Student: The target is a YbjN domain-containing protein from the Terrabacteria group, possibly just one domain of it: MCPISAPESKRLAIAEFITRANYGMMIGNFELDFSDGEIRYKTGIDVEGDKLTSALINHLVYANLTMMDEYLPGIRAVIENNVFPQDAIAQIEQ

The starting nanobody, numbered sequentially along its chain, is: QVQLQESGGGLVQAGGSLTLSCAVSGLTDSVLYTGWFRQAPGKEREFVAAIIWLNGNTYYTDSVKGRFTISRDNAKNTVFLQMNSLKPEDTAVYYCAASRRPVKPGLITASRVSYWGQGTQVTVSS

A model of the two together, with the target as the first chain:
């Protein structure tokens, strides 16, 4: 879960930012709820009936935290500093 | 605190095969991918192959596609690089790498690696 939400005036810019971030991601994707500005990173795996182990849960949690930590500065740049989404992505992915 | 220990390097003739192994130990829960980089004399470390922990998907640099295969044995926490149809251009020190930084395939670079092994020399003679 992202610690900040997109204000209405920034939701289209954030939609562009996460669309650019999501393209080509190895695991998971960002999502934006247009109704309230909530931003989250979603990872999922299919265990095919197997039990969800503590090791698997730990990796899912760390993947979520790491992806959010990696991209949060770009999200803040778009929301708080009026950085264009294309420029914010370029800064994160350099 | 992730430790990577490589083995399997050596001298092999062009057209031959070699398997590299990397034992991965320590606090591995935050590792998102493991893989291999290589460094030829006078060159920077370049990406070779990676395997994603969560889904097992694999990625390769173009020059090794179809010849190299990365795989993982979760029971032993070991990552393998099977190298077939070796060429003199494959001569390099090969490094096992692990990363906590979830990047796109085009962003798998040495600067984003979190942990390195010691390296193992692969020499392909003509």
């Amino acid at each position: 879960m992202c610690p900040i939400s997109a204000p209405e005036s920034k939701r289209l810019a954030i939609a562009e930012f996460i669309t650019r971030a999501n393209y080509g991601m190895m695991i998971g994707n960002f999502e934006l709820d247009f109704s309230d500005g909530e931003i989250r990173y979603k990872t999922g795996i299919d265990v095919e009936g197997d039990k969800l182990t503590s090791a698997l849960i730990n990796h899912l949690v760390y993947a979520n935290l790491t992806m959010m930590d990696e991209y949060l500065p770009g999200i803040r740049a778009v929301i708080e500093n009026n950085v264009f989404p294309q420029d914010a992505i370029a800064q994160i992915e350099q | 605190q992730v430790q990577l220990q490589e083995s399997g390097g050596g001298l092999v003739q062009a057209g031959g095969s070699l398997t590299l192994s990397c034992a991965v130990s320590g606090l591995t829960d935050s590792v998102l991918y493991t893989g291999w980089f290589r460094q030829a004399p006078g060159k920077e470390r370049e990406f070779v192959a990676a395997i994603i922990w969560l889904n097992g998907n694999t990625y390769y640099t173009d020059s090794v596609k179809g010849r190299f295969t990365i795989s993982r044995d979760n029971a032993k926490n070991t990552v393998f690089l099977q190298m077939n149809s070796l060429k003199p251009e494959d001569t390099a020190v090969y490094y096992c790498a692990a990363s906590r930084r979830p990047v796109k395939p085009g962003l798998i670079t040495a600067s984003r690696v979190s942990y390195w092994g010691q390296g193992t020399q692969v020499t392909v003679s003509s």

Tutor: All the structures and binding effects we discuss are computed predictions, not measurements.

Student: What does Tyr59Met do in the nanobody's CDR2?

Tutor: It is predicted to be tolerated, with no real change. Tyrosine rests against the target's Met26, and methionine does too, so the aromatic ring seems dispensable. Elsewhere, the binder's Trp53 gains a hydrogen bond to the target's His59, while its Asp29 loses one to Asn58. The starting sequence remains our template, the best design so far.

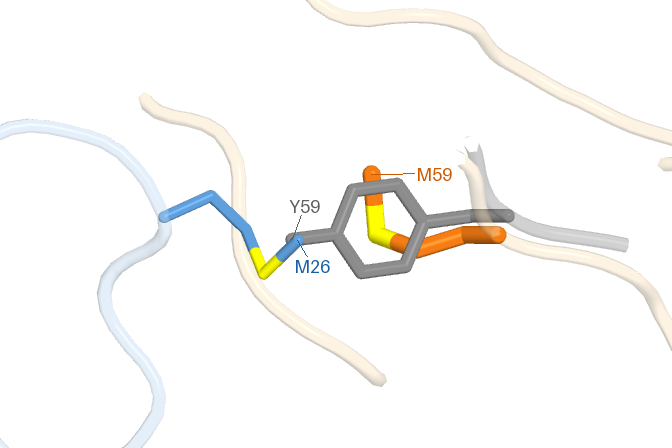
Tyr59Met beside the target's Met26, with the old side chain gray, the new one orange and target residues blue. Dashes in these pictures mark polar contacts in a single prediction; the text counts only contacts that most of the models share.

Student: And Lys104Arg, in CDR3?

Tutor: That design is predicted to bind worse. Lysine hydrogen-bonds to the target's backbone at Arg20, Ala21 and Tyr23, lies along Gly24 and Met25, and forms a salt bridge with Glu93. Arginine keeps the salt bridge and the Gly24 contact but loses the hydrogen bonds. Lysine's compact charged tip probably fits among the carbonyl oxygens at this helix end better than arginine's broad, flat one. Lysine stays.

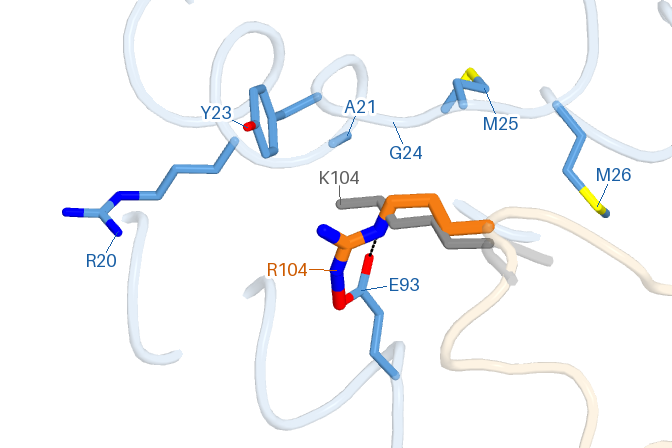
Lys104Arg with the target's Arg20, Ala21, Tyr23 to Met26, and Glu93.

Student: What about Pro102Ala, in the same loop?

Tutor: The modelled interaction gets stronger. Proline sits against the target's Met67, whereas alanine only grazes Met26, so contacts don't explain the gain. Removing proline's ring may let CDR3 settle more comfortably. This design becomes the template.

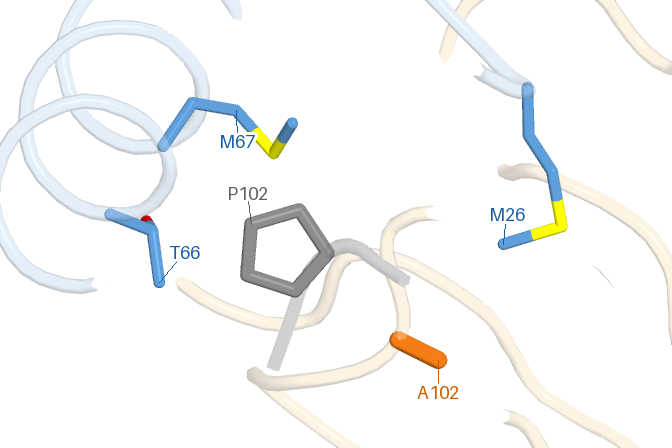
Pro102Ala with the target's Met26, Thr66 and Met67.

Student: How does Lys104Val fare on it?

Tutor: It is predicted to be severely damaging, and no reliable bound arrangement emerges. Valine is short and uncharged, so it could supply neither lysine's hydrogen bonds to the target backbone nor its salt bridge with Glu93. The template keeps lysine.

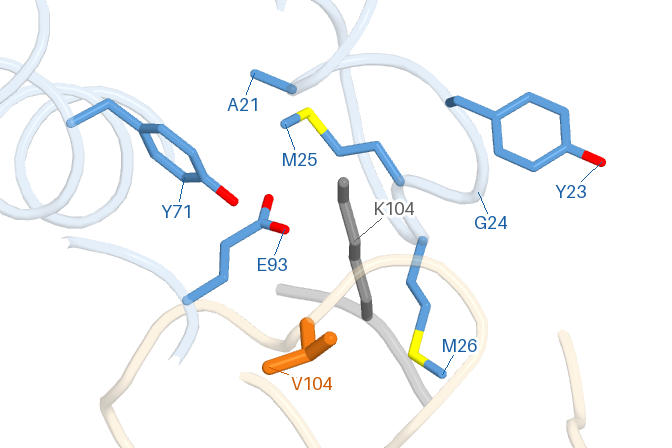
Lys104Val with the target's Ala21, Tyr23 to Met26, Tyr71 and Glu93.

Student: What happens with Leu32Val, in CDR1?

Tutor: Predicted binding is essentially unchanged. In this template, leucine only brushes the target's Ile27, as does valine, so there may be little to lose by shortening it. With no gain, leucine stays.

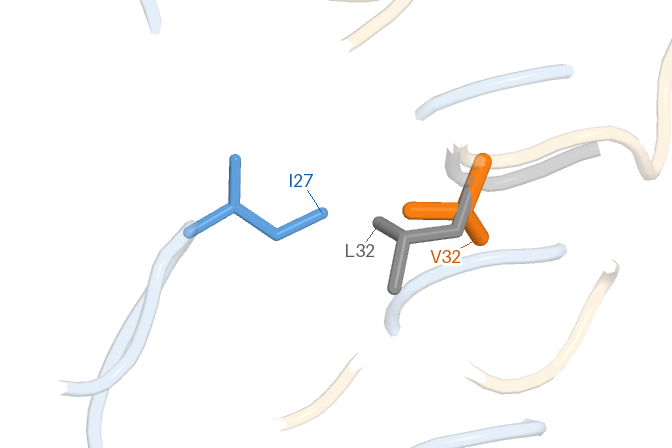
Leu32Val near the target's Ile27.

Student: And Tyr59Thr?

Tutor: The modelled interaction weakens. Threonine still touches the target's Met26, and the binder's Asn57 gains a hydrogen bond to that residue's backbone, but the binder's Ile108 loses contact with it. Since methionine is tolerated at 59, a large, mostly nonpolar side chain probably helps enclose Met26. Tyrosine is retained.

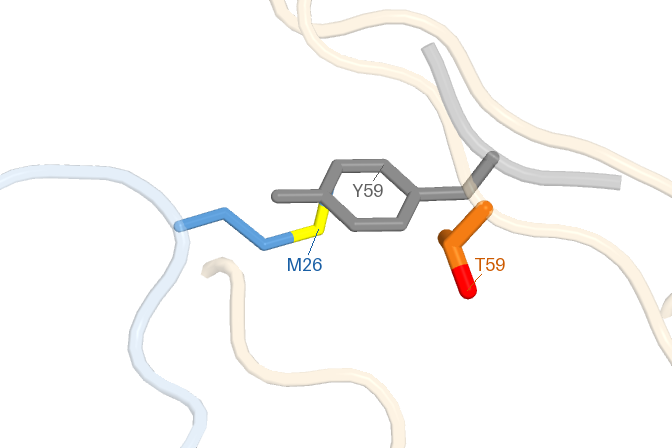
Tyr59Thr beside the target's Met26.

Student: What does Leu54Ile do in CDR2?

Tutor: It is predicted to be damaging. Both side chains meet the target's Ile27, Ile45, His59 and Leu60, so the contacts alone give no reason. Isoleucine branches closer to the backbone, which may fit this largely hydrophobic patch less well. We keep leucine.

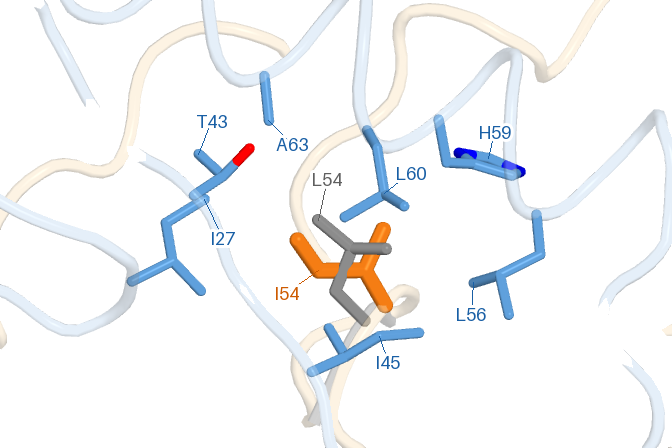
Leu54Ile among the target's Ile27, Thr43, Ile45, Leu56, His59, Leu60 and Ala63.

Student: How about Val31Asn, in CDR1?

Tutor: This swap is predicted to be tolerated, neither helping nor hurting. Valine and asparagine each make only glancing contact with the target's His59, which may be why the added polarity matters little here. The template is unchanged.

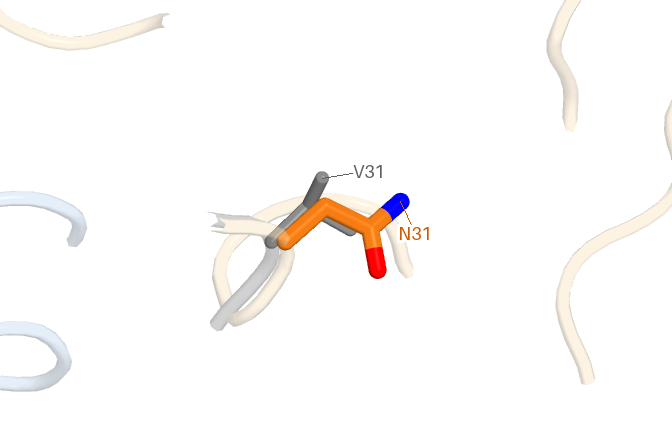
Val31Asn, with no target residue close enough to be drawn.

Student: And Gly106His, in CDR3?

Tutor: The design is predicted to bind better. Neither residue makes a lasting contact with the target. The binder's Leu32 now rests against the target's Ile27, while Lys104 loses its contact with Met25. The benefit is presumably indirect, perhaps because replacing flexible glycine restricts the loop's shape. His106 joins Ala102 in the template.

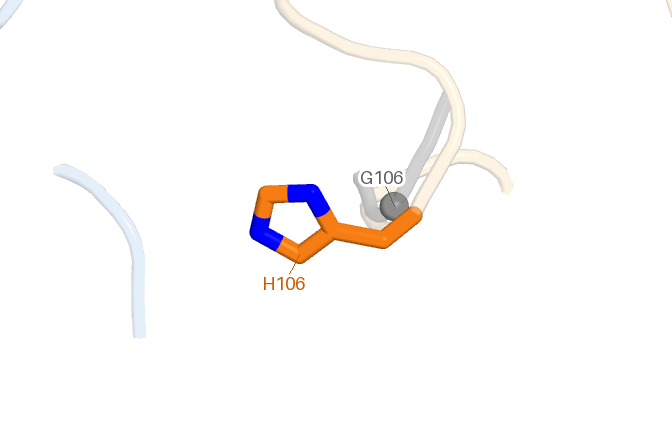
Gly106His, with no target residue close enough to be drawn.

Student: What comes of Arg100Asn, also in CDR3?

Tutor: The modelled interaction gets weaker. Both residues merely skim the target's Thr66. Although Lys104 regains the target's Met25, the binder's Leu32 and Ile52 both lose contact with Ile27. Arginine may therefore help position the surrounding loops, and it stays.

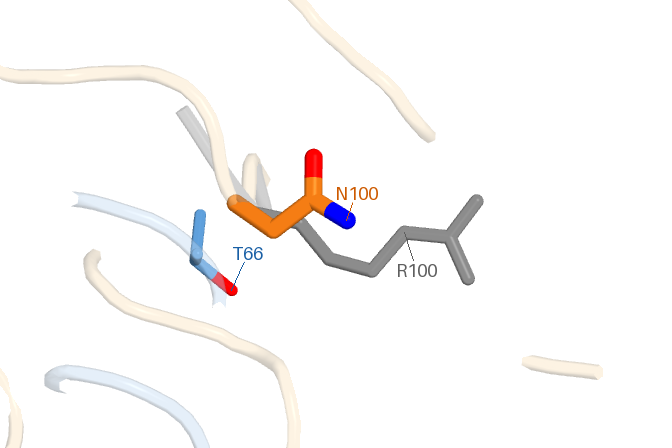
Arg100Asn near the target's Thr66.

Student: What about its neighbour, Arg101Leu?

Tutor: That swap is predicted to be advantageous. Arginine forms a salt bridge with the target's Glu70. Leucine gives that up but still touches Glu70 and adds Thr66 and Met67, suggesting that nonpolar coverage of this helix is worth more than the charge pair. Other contacts shift too: the binder's Asp29 gains the target's His59 and Trp53 gains Ala55, while Leu32 loses Ile27 and Thr66. Leu101 enters the template.

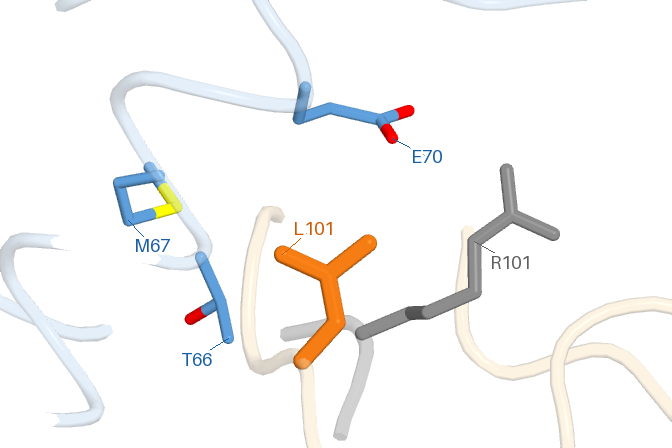
Arg101Leu against the target's Thr66, Met67 and Glu70.

Student: How does Lys104Trp do?

Tutor: It is predicted to bind far worse. Tryptophan lies along the target's Gly24, Met25 and Met26 and hydrogen-bonds to the backbone of the first two. But lysine's bonds to Arg20, Ala21 and Tyr23 are gone, as is the Glu93 salt bridge. A bulky ring apparently cannot replace a well-placed charge, so lysine remains.

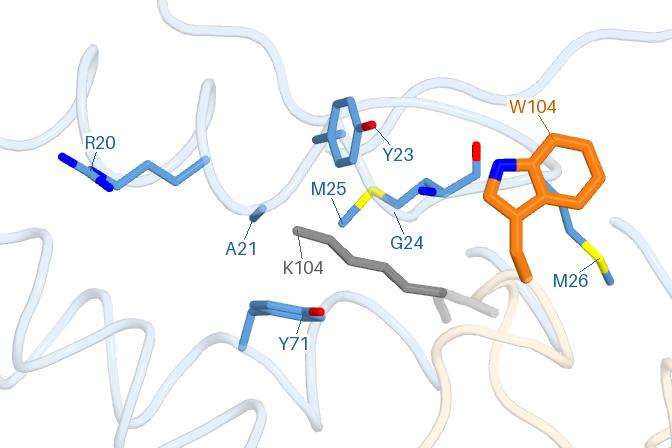
Lys104Trp with the target's Arg20, Ala21, Tyr23 to Met26, and Tyr71.

Student: And Lys104Val on the current template?

Tutor: Again, the modelled interaction gets much weaker. This time there is a bound arrangement to inspect, and of lysine's partners on the target, valine keeps only Gly24. The binder's Thr28 and Asp29 also lose their hold on the target's His59. The two swaps added since the earlier valine design don't compensate, and Lys104 stays.

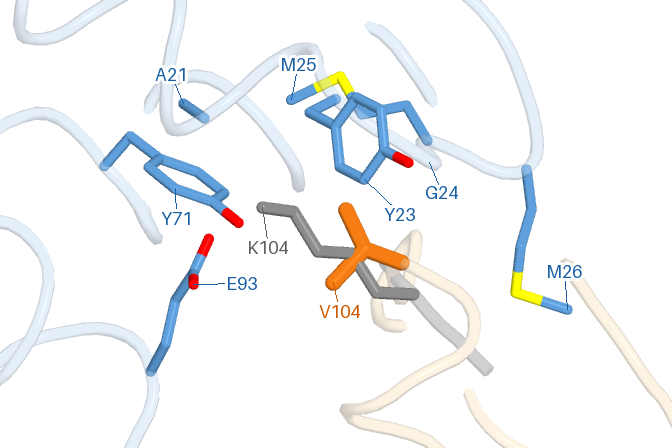
Lys104Val with the target's Ala21, Tyr23 to Met26, Tyr71 and Glu93.

Student: What does Val31Arg do?

Tutor: It is predicted to be highly damaging. In this template, Val31 hydrogen-bonds through its backbone to the target's His59, whereas arginine hardly reaches that residue. The binder's Trp53 also loses the target's Ala55, and Arg100 loses a backbone hydrogen bond to Thr66. The long, charged side chain may unsettle how the loops sit. We keep valine.

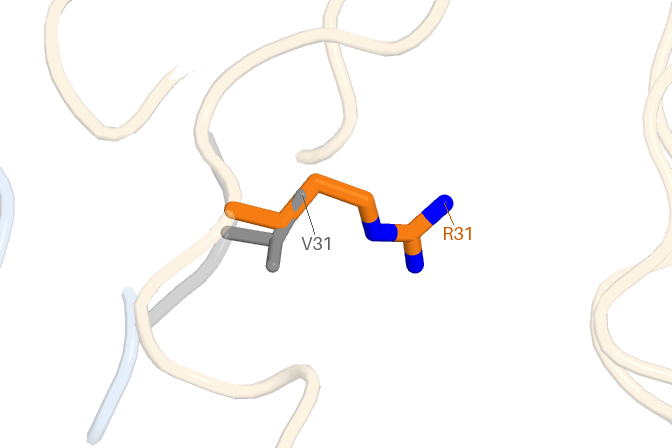
Val31Arg, with no target residue close enough to be drawn.

Student: And Val31Thr?

Tutor: This design is also predicted to bind much worse. Threonine resembles valine in shape and preserves the bond to the target's His59. Yet Trp53 and Arg100 suffer the same losses as before, and Leu101 parts from the target's Met67. The contacts don't reveal why so small a change spreads so far. Asparagine is tolerated on an earlier template, so polarity alone is no explanation, and the position may have become more sensitive as the interface shifted. Valine stays.

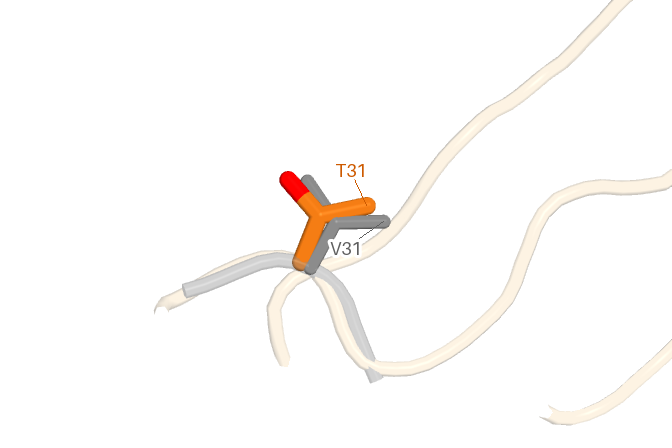
Val31Thr, with no target residue close enough to be drawn.

Student: What about Asp29Glu, in CDR1?

Tutor: The modelled interaction gets weaker. Aspartate touches the target's Ala55, Asn58 and His59 and hydrogen-bonds to Asn58. Glutamate adds Tyr62 and a backbone hydrogen bond to His59, but loses the bond to Asn58. The binder's Thr28 also loses its bond to His59, and Trp53 leaves the target's Ala55 and Leu56. The extra length probably disturbs the fit along this helix, so aspartate is kept.

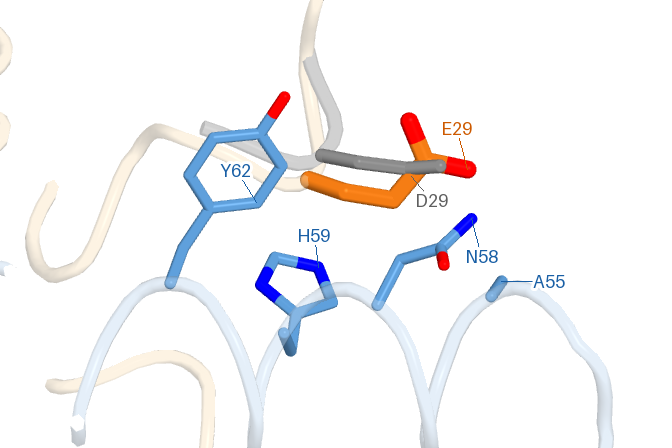
Asp29Glu with the target's Ala55, Asn58, His59 and Tyr62.

Student: How does Leu54Val fare?

Tutor: It is predicted to be damaging. Valine keeps the target's Ile27, His59 and Leu60 and picks up Leu56, but no longer reaches Ile45. The binder's Arg100 and Leu101 also lose contacts, with Thr66 and Met67 respectively. Like isoleucine, valine branches next to the backbone, so this patch seems to prefer leucine's shape. The template stands.

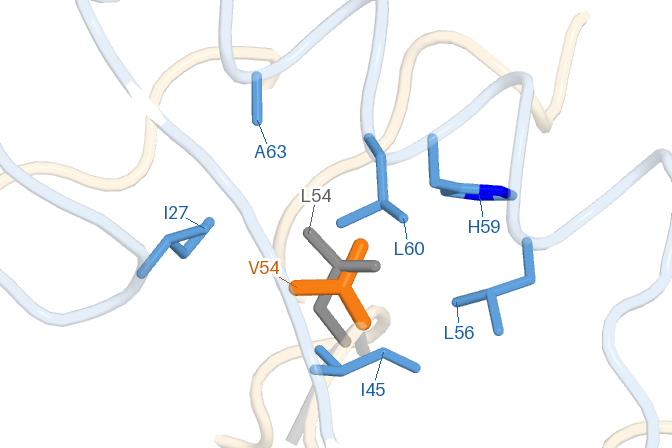
Leu54Val among the target's Ile27, Ile45, Leu56, His59, Leu60 and Ala63.

Student: And Leu107Ile, in CDR3?

Tutor: The design is predicted to bind far worse. Both residues lie against the target's Glu93, so the local contact doesn't explain it. Farther away, the binder's Ile52, Trp53 and Leu101 lose the target's Ile27, Ala55 and Met67, respectively. The altered branching may reshape CDR3 and shift the whole nanobody. Leucine stays.

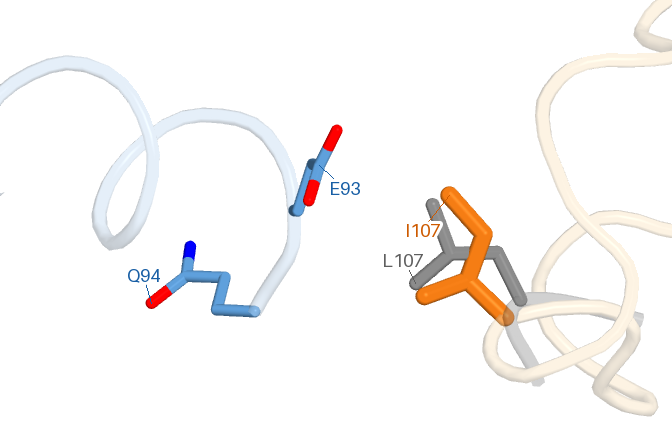
Leu107Ile beside the target's Glu93 and Gln94.

Student: Which design comes out best overall?

Tutor: The template carrying Arg101Leu, Pro102Ala and Gly106His, all in CDR3. It is predicted to bind far better than the start, and its modelled interface is confident. Its sequence is: QVQLQESGGGLVQAGGSLTLSCAVSGLTDSVLYTGWFRQAPGKEREFVAAIIWLNGNTYYTDSVKGRFTISRDNAKNTVFLQMNSLKPEDTAVYYCAASRLAVKPHLITASRVSYWGQGTQVTVSS

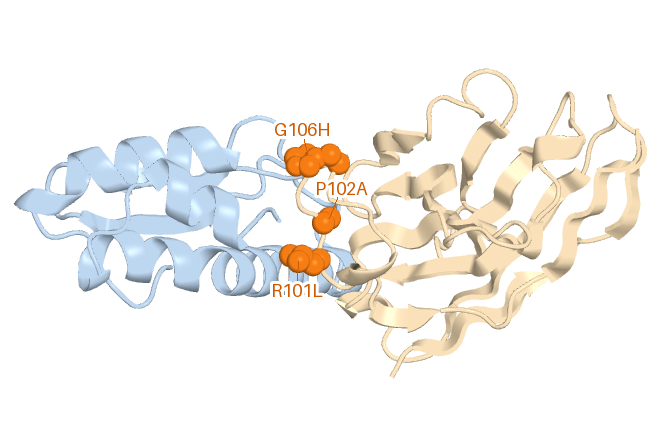
The whole final complex, with the target pale blue, the binder pale orange and the side chains that differ from the start as orange spheres.

Student: So what does this target want from a binder?

Tutor: Above all, the predictions favor lysine at binder position 104, bonding to the target's backbone at Arg20, Ala21 and Tyr23 and pairing with Glu93. Around the target's Met26 and Ile27, they favor nonpolar side chains, including a large one at 59 and leucine at 54. The binder's Ile52, Pro105 and Ile108 also cover this region, though no swap tests them.

Along the target's helix from Ala55 to Tyr71, they favor a short aspartate at binder position 29 to bond with Asn58, and leucine at 101 to cover Thr66 and Met67. They also favor keeping Val31, Arg100 and Leu107, with Ala102 and His106 probably helping through loop shape.

What they disfavor is replacing Lys104, even with arginine, shrinking 59 to threonine, lengthening 29, putting arginine or threonine at 31, or introducing branching next to the backbone at 54 or 107. Against this target, even a conservative swap that keeps its own contacts can weaken predicted binding.